The starting design is a 64-residue minibinder of two helices, lying along a helical stretch of a MerR family transcriptional regulator from Bacteroidota.

Target sequence: METLVSVNEFCVYHQVEVSFVYLLEQRGLIQTTQVDQSVYVHPEFVARLEKLVRLHQDLAVHADDLDIVINLLDQLEHLQREVVQLQNRLAFYESMTEH

Starting binder: MSEKEKIRKRLKEIARKIKEIIKQLIAIVRSDDEDESEEKKKKKKKFLEFILKYAKKTIKLLEQ

Folding the sequences together gives this model.
């Protein structure tokens, strides 16, 4: 059973302003949901939110650049996975013909 | 064009895309502010080193 992460609790734990989290949602980088009187981070976005906070606080990426940086990192990860898959295909073909 | 040739062509295209992404990331990280603290400068250096490790990994993957 997944436990919802409240925006307020997240912000206290990571020492980040609530306004920063809502800025990220406004820019479409994360999603939140309201249940009764409280706002929660959509579970699928908790890891992404943590990554955005690390980029901003620990690696000094400006808030205005977070959307660009996270998108570039996503593209990089996807391309790296494709390289591995393509090289596995080459190795398979080469192992069949070179034996 | 053989299947191996198609794969190698795609790998070269991906290499160009990855290099461009890394250039963009470096440009963003190296955007300087005169009033940056020494702690902030150290954080940017750490991220730059992470990006450069990615570049080295990509080059190594493509050297086969």
């Amino acid at each position: 059973m997944e436990t919802l992460v409240s925006v307020n609790e997240f912000c206290v734990y990571h020492q980040v302003e609530v306004s920063f989290v809502y800025l990220l949602e406004q820019r479409g980088l994360i999603q939140t949901t309201q249940v009764d009187q409280s706002v929660y981070v959509h579970p699928e976005f908790v890891a992404r939110l943590e990554k955005l906070v690390r980029l901003h606080q620990d690696l000094a990426v400006h808030a205005d650049d977070l959307d660009i940086v996270i998108n570039l990192l996503d593209q990089l990860e996807h391309l790296q996975r494709e390289v591995v898959q393509l090289q596995n295909r080459l190795a398979f073909y080469e192992s069949m013909t070179e034996h | 064009m053989s299947e191996k040739e198609k794969i190698r062509k795609r790998l070269k295209e991906i290499a160009r895309k990855i290099k461009e992404i890394i250039k963009q990331l470096i440009a963003i990280v190296r955007s300087d502010d005169e009033d940056e603290s020494e702690e902030k400068k150290k954080k940017k250096k750490k991220f730059l080193e992470f990006i450069l490790k990615y570049a080295k990994k990509t080059i190594k993957l493509l050297e086969q």

The binder's first helix runs along the target from Asp65 to Glu94, while its second reaches the target's Leu59, Gln80 and Val83. All structures and outcomes here are computed predictions, not assay results.

Each design mutates the best binder so far, the reference, and is carried forward only if it does better. Mutated residues are always the binder's, and the partners they touch are the target's.

The first design changes glutamate 3 to aspartate and glutamine 64 to valine. Glu3 forms a salt bridge with Arg89 and rests on Tyr93, while Gln64 grazes Gln87. Predicted affinity turns out about the same. The shorter Asp3 keeps Tyr93 but loses the bridge, which therefore looks dispensable.

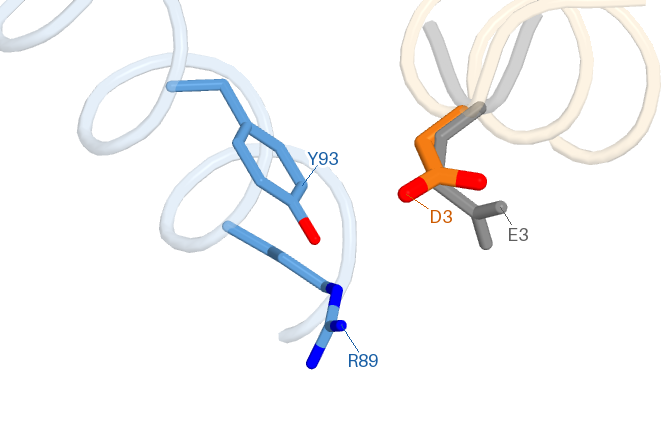
Glutamate 3 to aspartate by target Arg89 and Tyr93, with the old side chain gray, the new one orange and target residues blue. These views use one predicted model apiece and draw its polar contacts as dashes; some don't hold up in repeat predictions, and the text doesn't count them.

Next come lysine 40 to threonine, tyrosine 54 to phenylalanine and leucine 61 to methionine. Lys40 touches Ala60, Tyr54 meets Leu76 and Gln80, and Leu61 sits on Val83, its backbone hydrogen-bonded to Gln87. The trio appears to boost predicted binding and becomes the reference. Thr40 only skims the target, Phe54 keeps Gln80, and Met61 adds packing against Gln87. Flexible methionine may fit better there, but no mutation can be credited individually.

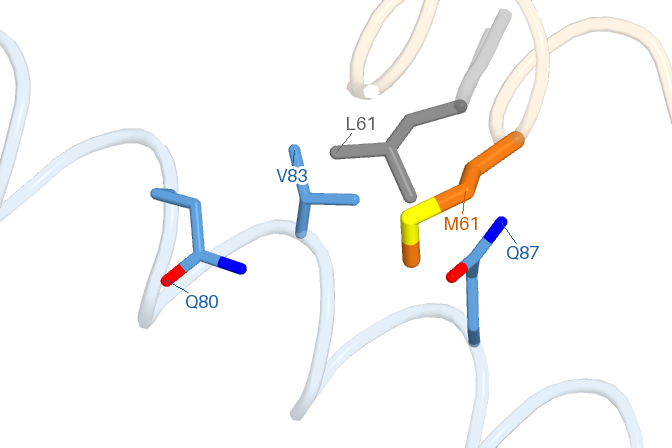
Leucine 61 to methionine by target Gln80, Val83 and Gln87.

Serine 31 to lysine and lysine 46 to glutamate alter residues with no steady contact. This design is expected to bind about as strongly as the reference. Lys31 gains a salt bridge with Asp65, but exposed charge pairs often earn little because water competes for them.

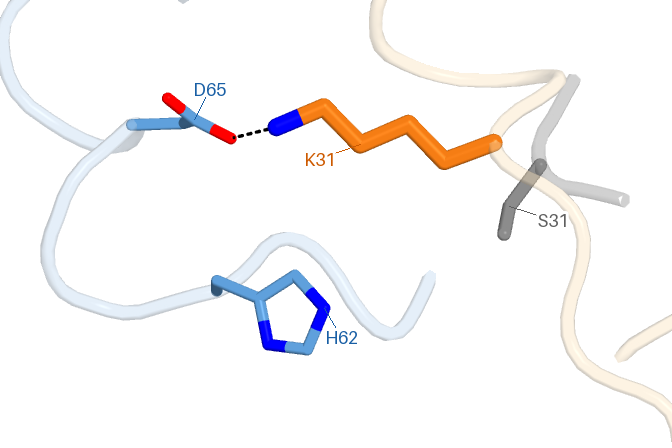
Serine 31 to lysine by target His62 and Asp65.

Serine 31 to lysine returns with lysine 56 to glutamate, another position without a steady partner. The modelled interaction is preserved. The Asp65 bridge forms again, still with no evident benefit.

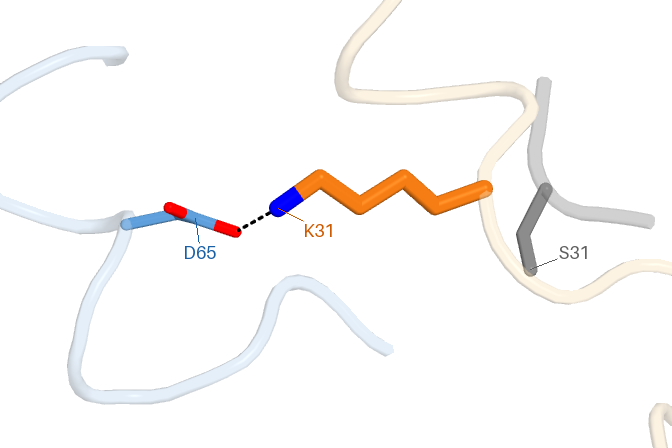
Serine 31 to lysine by target Asp65.

Arginine 10 to valine is paired with leucine 25 to phenylalanine. Arg10 bridges to Glu82 and leans on Leu86, and Leu25 meets Leu72 and Leu73. The predicted complex seems more loosely bound. Val10 keeps only Leu86, while Phe25 finds no new partner. The lost bridge or the ring's bulk could be responsible.

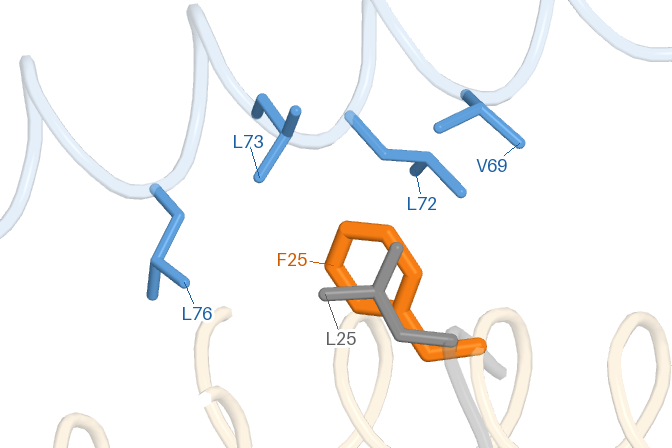
Leucine 25 to phenylalanine by target Val69, Leu72, Leu73 and Leu76.

Another design takes lysine 4 to tryptophan, leucine 25 to valine and isoleucine 51 to tryptophan. Lys4 lies against Leu90, Tyr93 and Glu94 and hydrogen-bonds to Thr97, Leu25 meets Leu72 and Leu73, and Ile51 brushes Leu73. These mutations seem to do little to predicted binding. Trp4 nearly loses touch, Val25 keeps its partners, and Trp51 spreads over Leu73, Leu76 and Glu77, so gains and losses may cancel.

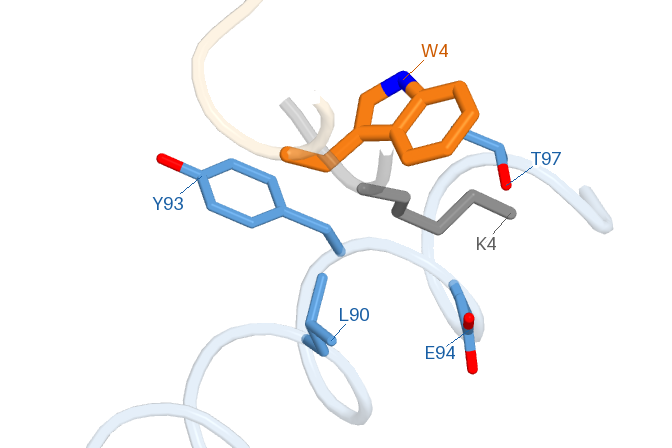
Lysine 4 to tryptophan by target Leu90, Tyr93, Glu94 and Thr97.

Now isoleucine 22 goes to asparagine, isoleucine 28 to leucine and glutamate 36 to proline. Ile22 contacts Leu76, Ile28 contacts Asp65 and Val69, and Glu36 grazes Ala60. Computed affinity turns out lower. Asn22 hardly reaches Leu76, Leu28 retains only Val69, and Pro36 has no steady partner. A polar amide beside the target's leucine is one plausible cost.

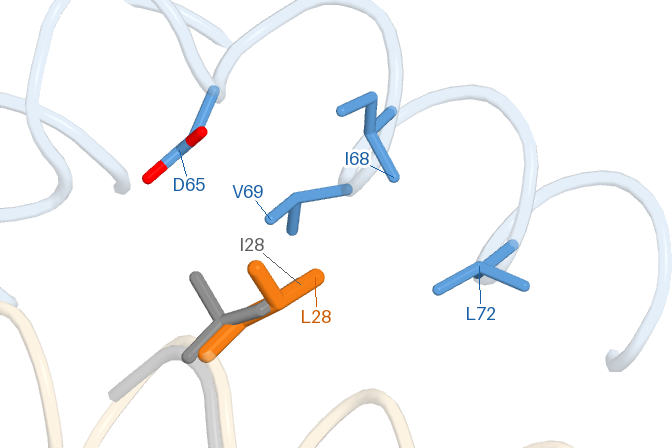
Isoleucine 28 to leucine by target Asp65, Ile68, Val69 and Leu72.

Isoleucine 21 to glutamine comes with lysine 43 to tryptophan and phenylalanine 47 to tyrosine. Ile21 nestles among Leu72, Gln75 and Leu76, Lys43 pairs with Asp58, and Phe47 covers Leu59. The combination appears to compromise predicted binding severely. No reliable bound arrangement emerges, so I can only suspect the added polarity at greasy contacts or the lost charge.

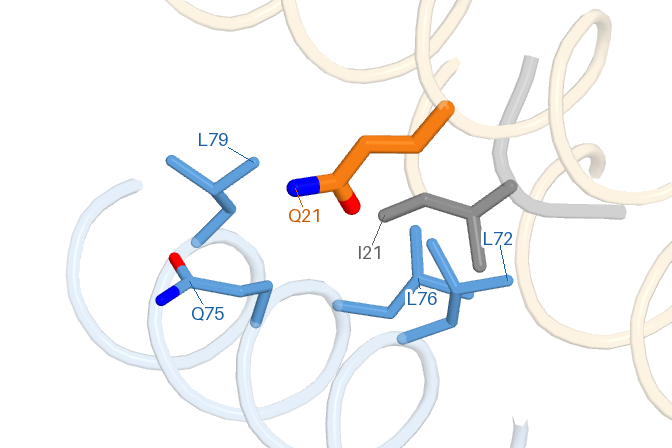
Isoleucine 21 to glutamine by target Leu72, Gln75, Leu76 and Leu79.

Glutamine 24 to methionine and lysine 43 to arginine change a Leu72 contact and the salt bridge to Asp58. This binder is predicted to hold about as well as the reference. Met24 stays on Leu72, and Arg43 touches Asp58 without bridging, suggesting that this bridge is optional.

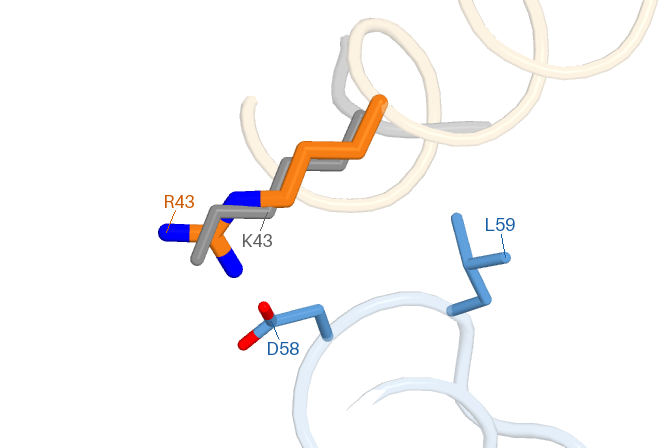
Lysine 43 to arginine by target Asp58 and Leu59.

Glutamine 24 to arginine and leucine 25 to valine both affect residues on Leu72, with Leu25 also reaching Leu73. The computed interaction is essentially preserved. Both replacements keep Leu72, though Val25 misses Leu73. Arginine's hydrocarbon stem can probably pack much as glutamine's does.

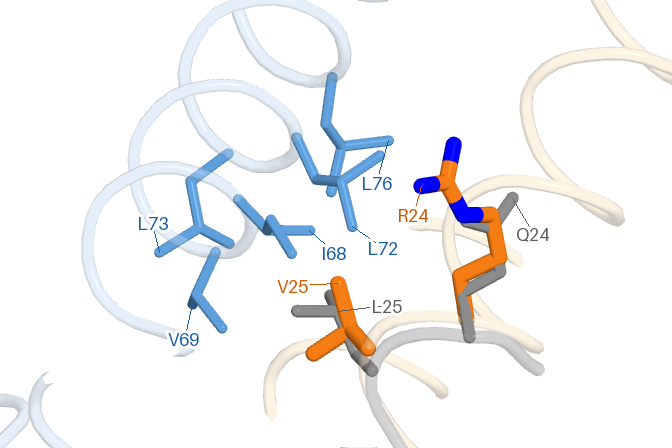
Leucine 25 to valine and glutamine 24 to arginine by target Val69, Leu72 and Leu73.

Then come isoleucine 7 to glycine and isoleucine 14 to arginine. Ile7 sits among Leu86, Arg89, Leu90 and Tyr93, and Ile14 among Leu79, Glu82 and Val83. The complex seems far more loosely bound in the prediction, with no trustworthy placement. Glycine removes a side chain and destabilizes helices, while arginine brings charge into a largely hydrophobic site. Either could explain it.

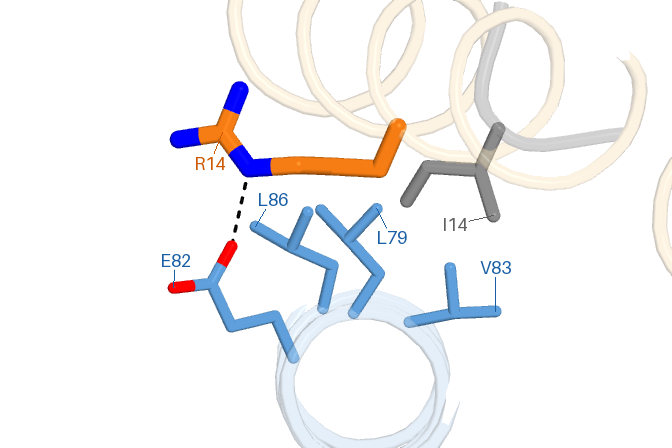
Isoleucine 14 to arginine by target Leu79, Glu82, Val83 and Leu86.

Valine 29 to isoleucine accompanies leucine 62 to isoleucine. Val29 has no steady partner, and Leu62 rests on Val83. The pair seems to help predicted binding and joins the reference. Ile29 just reaches Leu59 and Val61, and Ile62 keeps Val83. The binder's Phe47 also gains Leu73 and its Thr58 gains Val83, hinting at a snugger second helix.

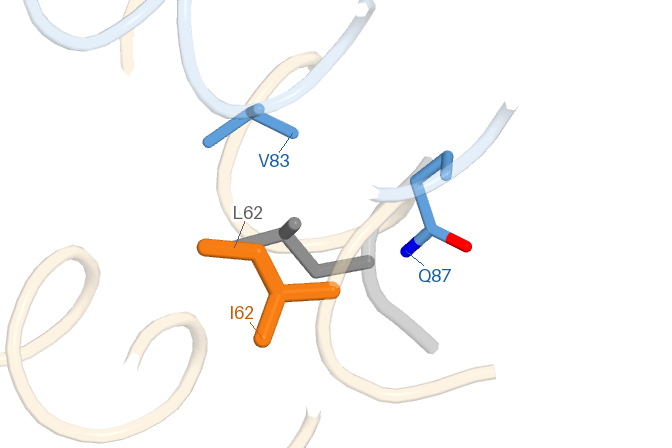
Leucine 62 to isoleucine by target Val83 and Gln87.

The next mutations are glutamine 24 to isoleucine, isoleucine 26 to valine and lysine 45 to leucine. Only Gln24 has a steady partner, Leu72. Predicted affinity is roughly unchanged. Ile24 keeps Leu72 and the others stay clear, so position 24 looks indifferent to polarity.

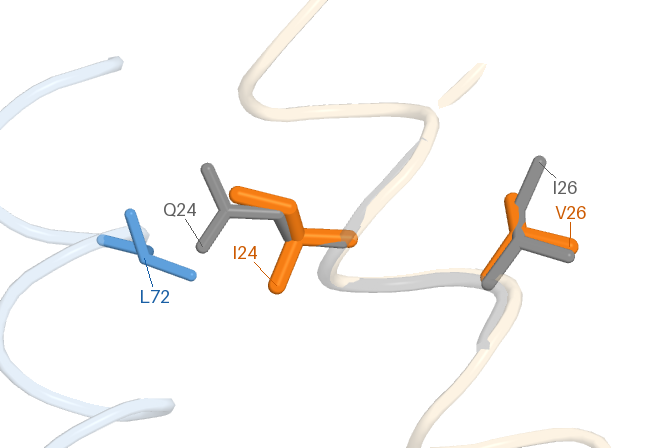
Glutamine 24 to isoleucine and isoleucine 26 to valine, with target Leu72.

Threonine 40 to lysine restores a starting residue, alongside phenylalanine 47 to leucine. Thr40 skims Asp58, Leu59 and Ala60, and Phe47 spans Leu59 and Leu73. This appears to compromise modelled binding. Lys40 settles on Ala60, and Leu47 retains only Leu59. Leucine may be too short to span the gap, though the reversion could also matter.

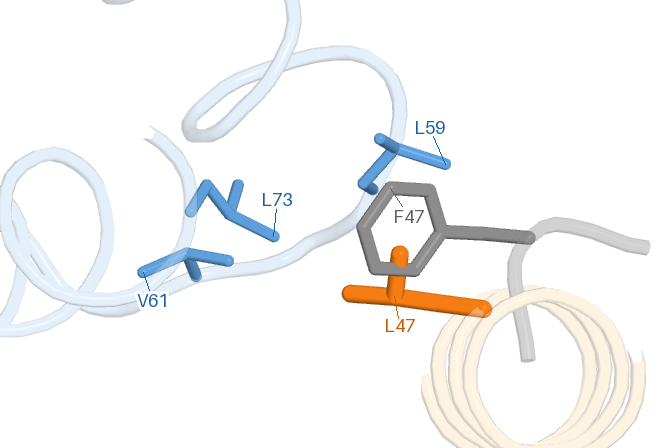
Phenylalanine 47 to leucine by target Leu59, Val61 and Leu73.

Arginine 10 to phenylalanine, leucine 11 to tyrosine and isoleucine 18 to leucine come together. Arg10 engages Glu82 and Leu86, Leu11 meets Val83 and Leu86, and Ile18 meets Leu76 and Leu79. This design is expected to bind more weakly than the reference. Leu18 keeps its partners, but both rings touch only Leu86. The Glu82 bridge goes, as does the one from binder Arg8 to target Glu94, so the rings may be displacing the helix.

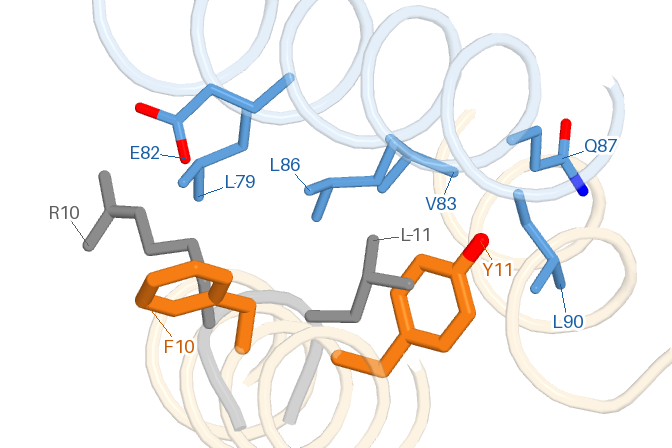
Leucine 11 to tyrosine and arginine 10 to phenylalanine by target Glu82, Val83 and Leu86.

Leucine 11 to glutamine and lysine 17 to glutamate replace a residue on Val83 and Leu86 and one grazing Leu79. The predicted interaction is largely preserved. Glu17 still brushes Leu79, and Gln11 loses Val83 as tyrosine did, so that loss alone probably doesn't explain the previous result.

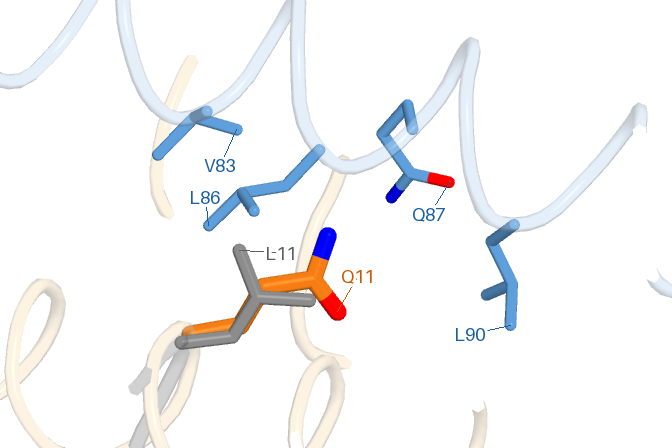
Leucine 11 to glutamine by target Val83, Leu86, Gln87 and Leu90.

Glutamate 3 to alanine is combined with isoleucine 18 to lysine. Glu3 engages Arg89 and Tyr93, and Ile18 lies on Leu76 and Leu79. The modelled complex seems more loosely bound. Ala3 loses the salt bridge, while Lys18 keeps both leucines and hydrogen-bonds to Gln80. Since aspartate gave up the same bridge harmlessly, charge among the leucines is the likelier problem.

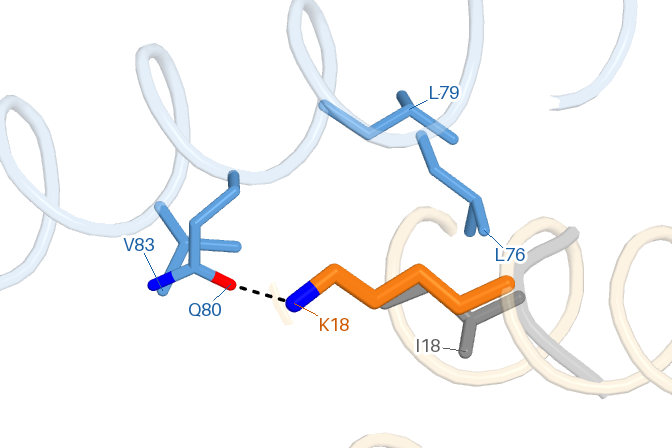
Isoleucine 18 to lysine by target Leu76, Leu79, Gln80 and Val83.

The best design overall, with a confidently predicted interface, carries lysine 40 to threonine, tyrosine 54 to phenylalanine, leucine 61 to methionine, valine 29 to isoleucine and leucine 62 to isoleucine.

Final binder: MSEKEKIRKRLKEIARKIKEIIKQLIAIIRSDDEDESEETKKKKKKFLEFILKFAKKTIKMIEQ

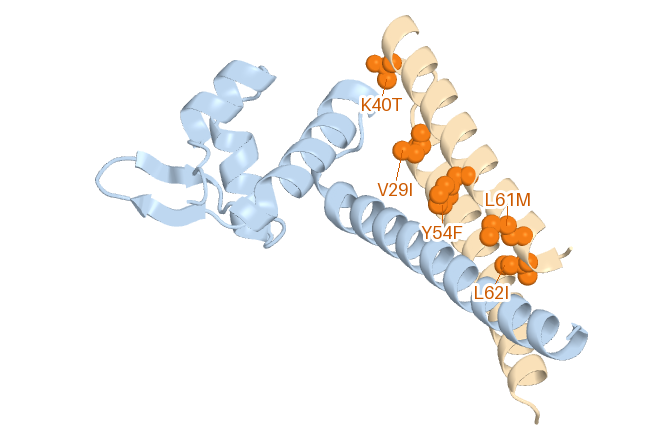
The final complex, target pale blue and binder pale orange, with mutated side chains as orange spheres.

For this target, the predictions favor aliphatic side chains at binder positions 7, 14, 18, 21, 22, 25 and 28, covering the target's hydrophobic stripe from Val69 to Leu90. They also favor binder Arg10 facing target Glu82, and binder Phe47 spanning target Leu59 and Leu73. The binder's Phe54, Met61 and Ile62 suit the target surface from Leu76 to Gln87, and position 24 is permissive. Because mutations came in groups, these preferences are inferences. The predictions argue against glycine, charge or polar groups at the central isoleucines and against aromatic rings at 10, 11 and 25, and they give little reward for an extra salt bridge at the edge.